A minibinder against a bacterial methylated-DNA--protein-cysteine methyltransferase

The surface this binder covers is mostly the C-terminal helix of a bacterial methylated-DNA--protein-cysteine methyltransferase, a DNA repair protein, together with neighbouring loops. The helix presents leucines and alanines among charged side chains, and ends in a tryptophan.

Target sequence: MRWTVIDSPIDRLSVAVDESGVCGVHFGAVDGAGEVAEPEPMLAAAVEEVRAYFAGELTDFTVPLSVRRGSDFERAVWQQMSLIPYGEMRTYGEIAAAVGDPGAARAVGVACNRNPIPVIVPCHRIVGAGGKLVGFGGGLPRKRFLLELEARVALQRAWQ

Starting binder, 89 residues: SDLEWLRREKLKTVRKYRRFVREVRAFKGSLTPKQRERVREERRKFERAFRASKLLYRLLTDDDDDDDDFDDDFDDFFDEIFGDDDDDD

In silico complex, binder last:
Amino acid sequence: MRWTVIDSPIDRLSVAVDESGVCGVHFGAVDGAGEVAEPEPMLAAAVEEVRAYFAGELTDFTVPLSVRRGSDFERAVWQQMSLIPYGEMRTYGEIAAAVGDPGAARAVGVACNRNPIPVIVPCHRIVGAGGKLVGFGGGLPRKRFLLELEARVALQRAWQ
Amino acid sequence: SDLEWLRREKLKTVRKYRRFVREVRAFKGSLTPKQRERVREERRKFERAFRASKLLYRLLTDDDDDDDDFDDDFDDFFDEIFGDDDDDD
């Protein structure tokens, strides 16, 4: 596992890869990490896509993911998150129903906060009833930014 | 400003929608199954655009109430076109 730190419109992000793919995104700089001057190909590709995403130029990540942890329920939630199209949202209850446990909206929220790869695995696209922003592991300002970015790009591209 | 930009994008979308409504009404009563599916596809594009506009307005203003009567007009039109597939009450 190797980390790099990059700048973004939502402050610094740390991105980690292993032999299989992207295994972590952290809001902020992880301790002892800095920007890697000559990143290996997997890390370079991940950084390139994250930067393109924040530039509004990328709507679908293609880098492979390496999810190394999580219960069966948590992994099912993270898989359903990844199916939410760019610029769209789902409620916690809709995700709970999709994983086969329609009463589990609160547990979906806990799973969202345990997402090891935020931004790329789009937990920010899960919202409360009526589109209300009720929680986010990186804080509501970051969630708001991600949703604003995606809504703006989606509106510009609605007819493409 | 961001809100001014959003208002302009909403106007573009509304103009496209109204042109689309006129085109569909020219075919009302004569739509083939393929034409009906095309109309459903265009509806989905409009739904995405309006959904994105509402979300962006809410995020830019912290205003929960986007009192845009266009959503009601939009749903009314498609109910008019596809209303028989709802129920009999």

All structures and outcomes here are computed from predicted interfaces, not measured.

The binder begins with two helices against the target. From the first, D2 forms a salt bridge with target R152, W5 lies against R152, L155 and Q156, and E9 meets L155. From the second, A52, L55, L56 and L59 cover the target helix between L147 and L155. Binder K16, K45 and F46 gather around target W159. Each round makes substitutions in the incumbent, the best binder so far.

If A52->D, L59->M and L60->H are made, predicted binding is far poorer, and no reliable pose emerges. Binder A52 sits against target A151, A154 and L155, where an aspartate would plausibly bury an unpaired charge. Changing L59, which rests on target L147 and E148, may also contribute.

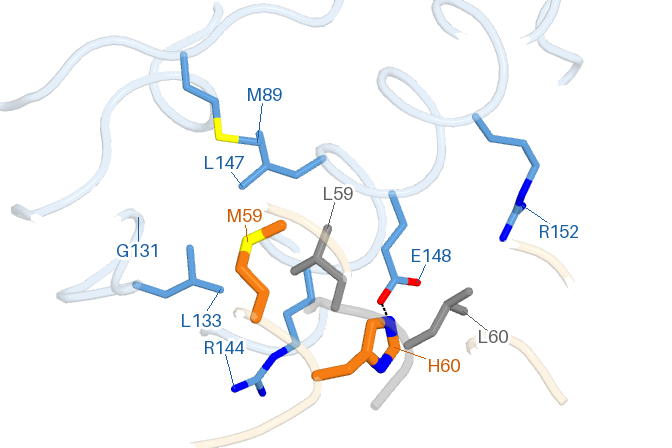
L59->M and L60->H near target L147, E148 and R152, with old side chains gray, new ones orange and target residues blue. Only one of the repeated predictions is pictured each time, with dashes for its possible hydrogen bonds; the discussion ignores those that don't recur across predictions.

The combination F46->M, L59->I and D62->R is predicted to be unfavorable. M46 still meets target W159, and I59 keeps target L147 and E148 while adding R144. However, the salt bridge from D62 to target R144 gives way to two neighbouring positive charges, a likely source of the loss.

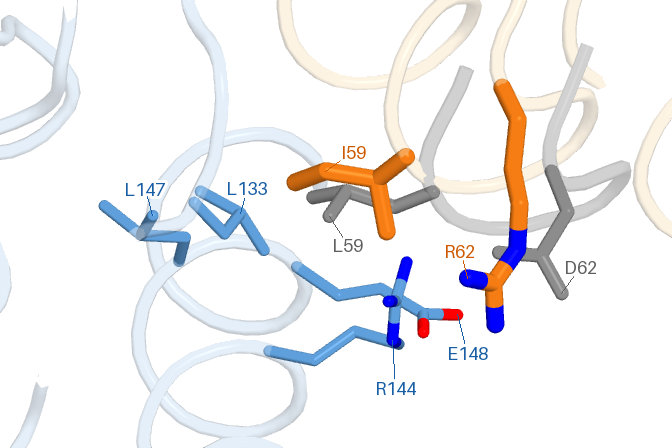
L59->I and D62->R beside target R144, L147 and E148.

Here R48->H, A49->E and L56->A sharply lower predicted binding, leaving the binder's placement uncertain. L56 spans target E148, A151 and R152, a space alanine probably cannot fill. E49 would also bring a charge close to the target's nonpolar L155 and A158.

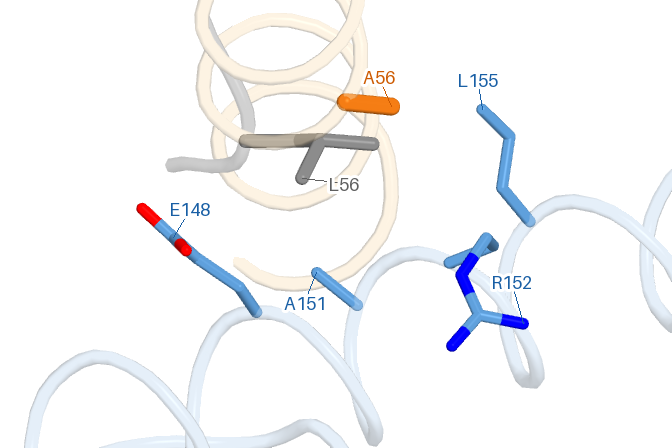
L56->A facing target E148, A151, R152 and L155.

Scoring W5->E, F46->Y, R58->L and L60->F suggests much poorer binding, with no dependable model of the complex. The broad ring of W5 is gone, as is the arginine that hydrogen-bonds to the backbone of target G130. Either loss could matter.

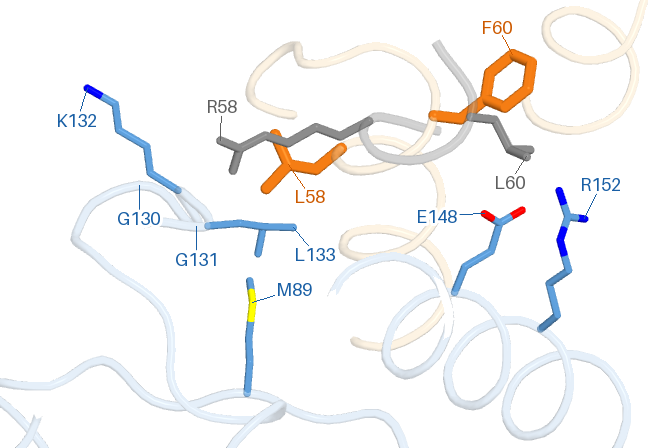
R58->L and L60->F near target G130, G131 and E148.

The variant with W5->F, L6->N, R51->Y and L59->Q is predicted to bind far less strongly than the incumbent, and cannot be placed with confidence. Phenylalanine offers less surface than W5, and glutamine is presumably a poorer partner than L59 for target L147.

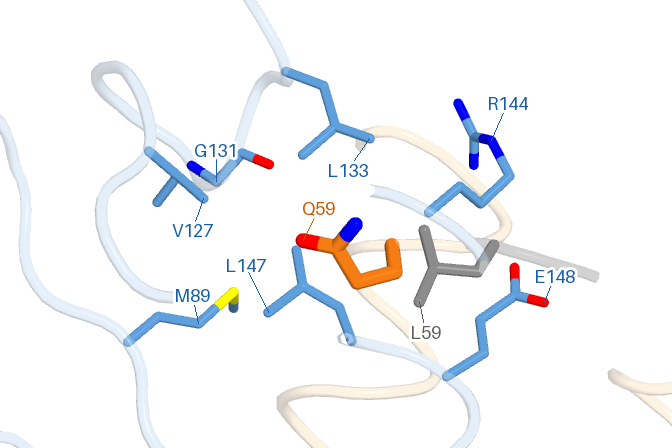
L59->Q among target L133, R144, L147 and E148.

With E9->Q, A49->G, L55->I and D62->G, binding is expected to be far better, and this design becomes the incumbent. Q9 keeps target L155, I55 keeps target M89 and A151, and G62 gives up the salt bridge to target R144. The packing around target W159 shifts from binder K16 and K45 to K10 and T13. Removing the methyl group at position 49 may let the helices settle differently there, although no substitution can be credited alone.

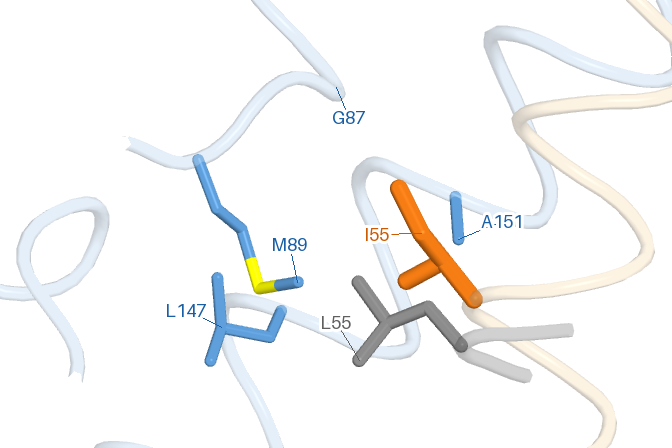
L55->I beside target M89, L147 and A151.

The set D2->E, K12->R and L31->M is computed to be unfavorable. E2 preserves the salt bridge with target R152, R12 only grazes target Q160, and position 31 makes no lasting contact. A backbone hydrogen bond between binder F46 and target W159 disappears, but the contacts offer no clear explanation.

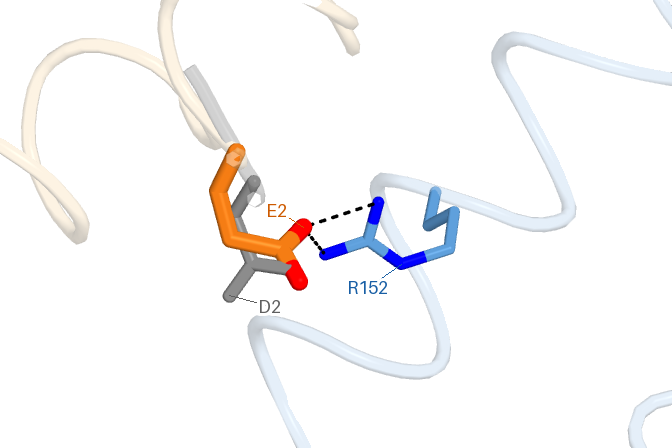
D2->E next to target R152.

In this round K12->M, F46->L and G49->A lower modelled binding. M12 reaches target W159, and binder R51 gains a salt bridge with target E88. Yet binder positions 10, 46 and 53 all lose their hold on the tryptophan, which may outweigh those gains.

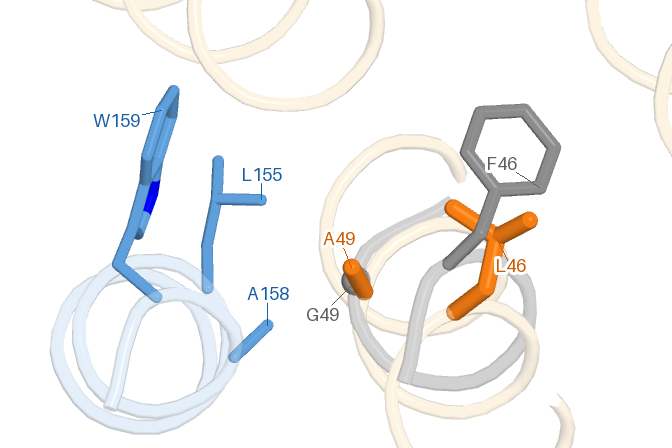
G49->A and F46->L near target L155, A158 and W159.

Modelling W5->M, Q9->H and L56->W suggests far poorer binding and yields no trustworthy pose. Tryptophan may be too bulky for the place L56 occupies over target A151, while methionine lacks the flat face that W5 lays against target R152 and Q156.

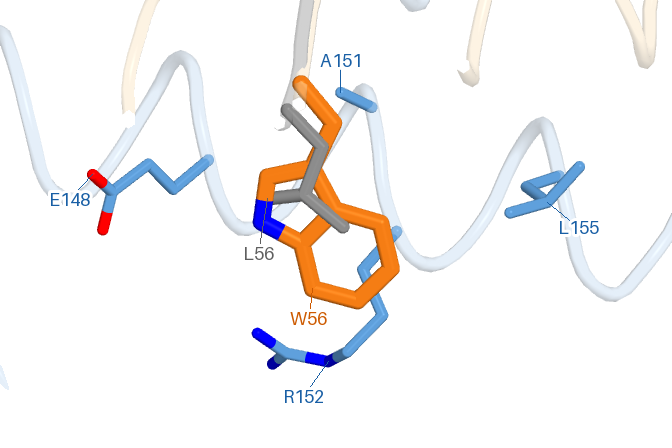
L56->W facing target E148, A151, R152 and L155.

The variant carrying D2->L, Q9->H, I55->E and L56->F is expected to bind much more weakly than the incumbent, and its position is unresolved. It removes the binder's acidic partner for target R152 and puts a carboxylate where I55 meets target M89 and A151. Both changes look costly.

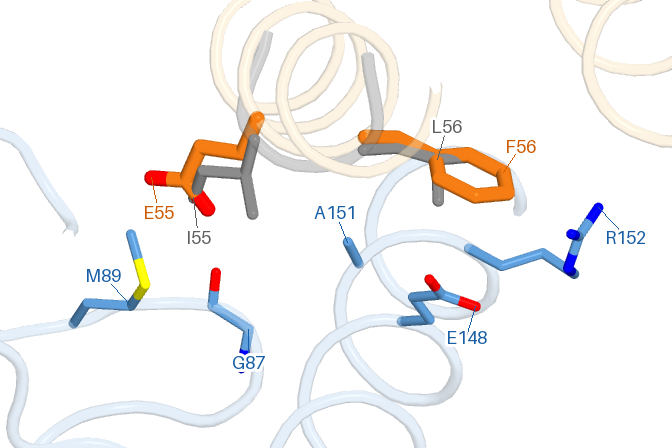
L56->F and I55->E, laid onto the earlier design's pose, near target M89, E148, A151 and R152.

If Q9->D, K45->H and L60->E are introduced, predicted binding is far poorer, again without a credible pose. Aspartate is shorter than Q9 and charged, so it may cover target L155 badly. L60 only brushes target E148, but a glutamate there could repel it.

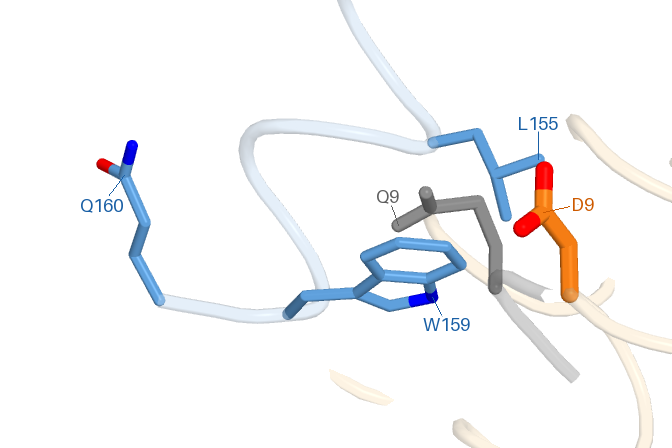
Q9->D near target L155, W159 and Q160.

Together, K16->L, R48->L and R58->N are predicted to be unfavorable. L16 packs more closely against target W159 than the lysine does, but binder K10 and F46 lose their contacts with that residue. Positions 48 and 58 touch the target only lightly before and after. The gain at the tryptophan seems not to repay the losses.

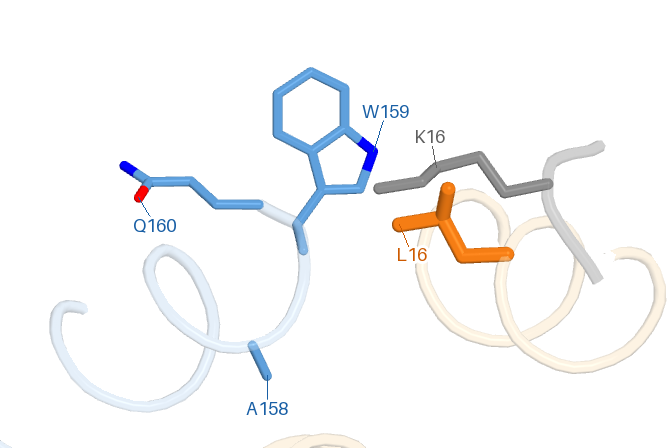
K16->L beside target A158, W159 and Q160.

Here K10->W, G49->T and I55->V greatly reduce computed binding. V55 retains target M89 and A151, but W10, despite its size, hardly reaches target W159. T49 now presses on target A158, while binder Q9 loses target L155 and binder A52 loses target A154. The branched threonine may be wedging the helices apart.

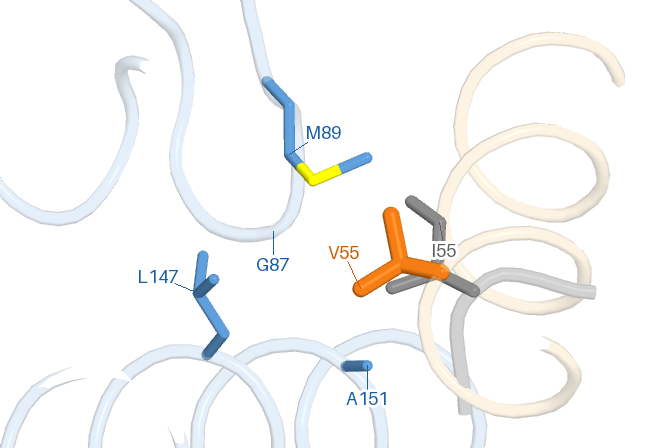
I55->V beside target M89, L147 and A151.

Scoring W5->D, G49->W and A52->W points to much weaker binding, with no convincing placement. Two very small residues facing the target's A154 to W159 stretch become the largest available, so crowding is likely. The packing of the W5 ring is sacrificed as well.

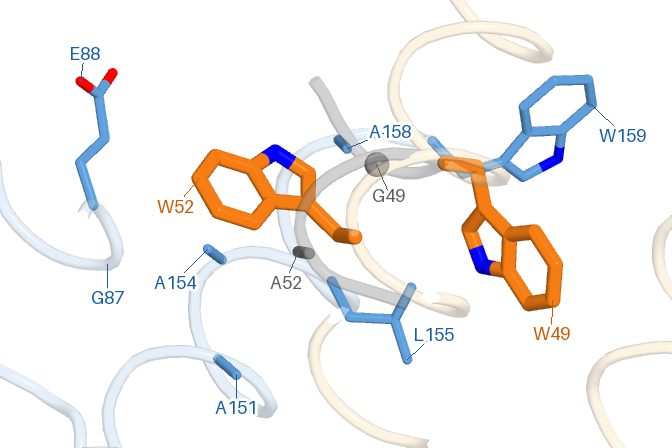
A52->W and G49->W near target A151, A154, L155 and A158.

The D2->E, L6->M, F50->H and R58->G variant is modelled as binding less strongly than the incumbent. E2 still pairs with target R152, and positions 6 and 50 remain marginal. G58 abandons light contacts with target M89, G130 and G131, and binder Q9 slips off target L155, small losses that may add up.

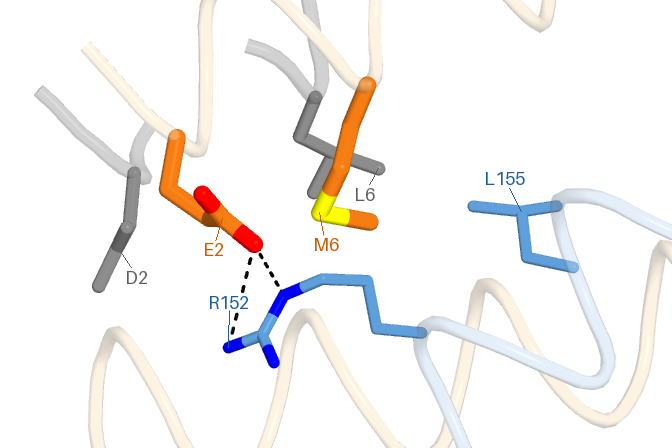
D2->E and L6->M near target R152 and L155.

If F50->Y, A52->K, L56->M and L60->R are made, binding is expected to be far poorer, and the complex has no reliable geometry. A long, charged lysine probably fits badly where A52 meets target A154 and L155. Methionine may also fail to reproduce the fit of L56.

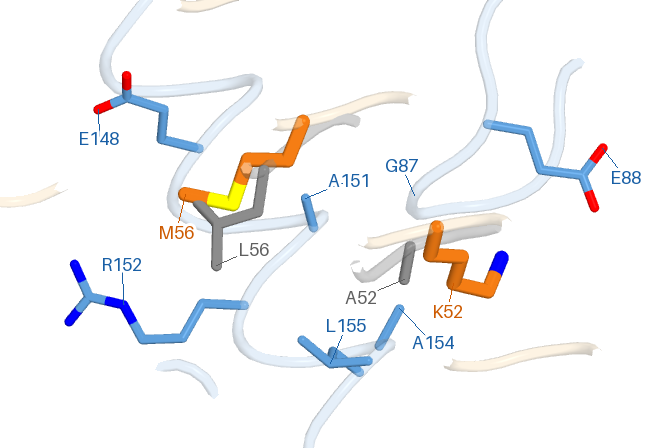
L56->M and A52->K facing target E148, A151, A154 and L155.

The combination T13->L, A26->E and K45->R is predicted to be strongly favorable, and all three are kept. Where T13 meets only target W159, L13 covers A158 too. K45 merely skims the end of the target helix, whereas R45 rests on A158 and hydrogen-bonds to the backbone of A158 and Q160. Arginine suits such a site, since a helix end leaves carbonyls unpaired. Binder Q9 gains a hydrogen bond to target W159, and both Q9 and K12 pack against it. E26 has no lasting target contact, so L13 and R45 are the likelier contributors, though neither is tested alone.

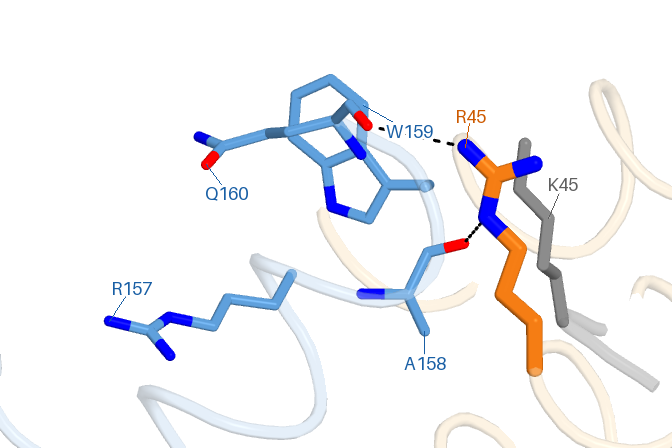
K45->R beside target R157, A158, W159 and Q160.

This design is the best of the run, with a confidently modelled interface and far better predicted binding than the start. It carries E9->Q, T13->L, A26->E, K45->R, A49->G, L55->I and D62->G.

Final binder: SDLEWLRRQKLKLVRKYRRFVREVREFKGSLTPKQRERVREERRRFERGFRASKILYRLLTGDDDDDDDFDDDFDDFFDEIFGDDDDDD

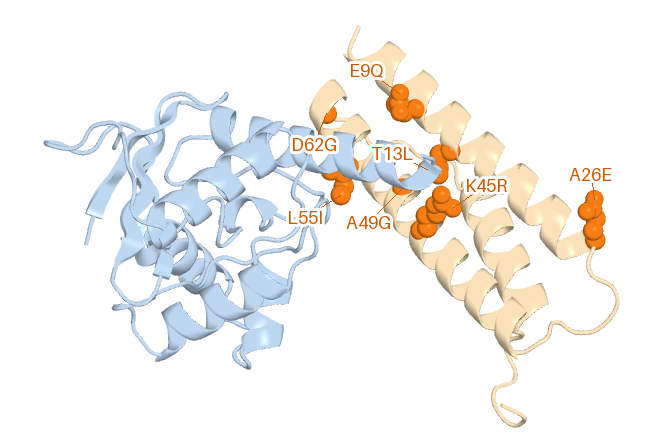
The final complex, with the target pale blue, the binder pale orange and side chains that differ from the start as orange spheres.

Because every round bundles substitutions, the preferences at single positions remain inferences. The predictions favor a close nonpolar fit along the target helix, with glycine and alanine at binder positions 49 and 52, and aliphatic side chains at 55, 56 and 59 against target M89, A151 and L147. They also favor surrounding target W159 with binder Q9, K12, L13 and K16, while an arginine at 45 engages the nearby target backbone. Binder W5 supplies a broad ring against target R152 and Q156. At the edges, binder D2 and R51 complement the charges of target R152 and E88, and binder R58 reaches the backbone of target G130.

The predictions disfavor designs with bulk or charge at binder positions 49 and 52, replacements for W5 or L56, an acid at 55, or like charges beside target R144 or E148.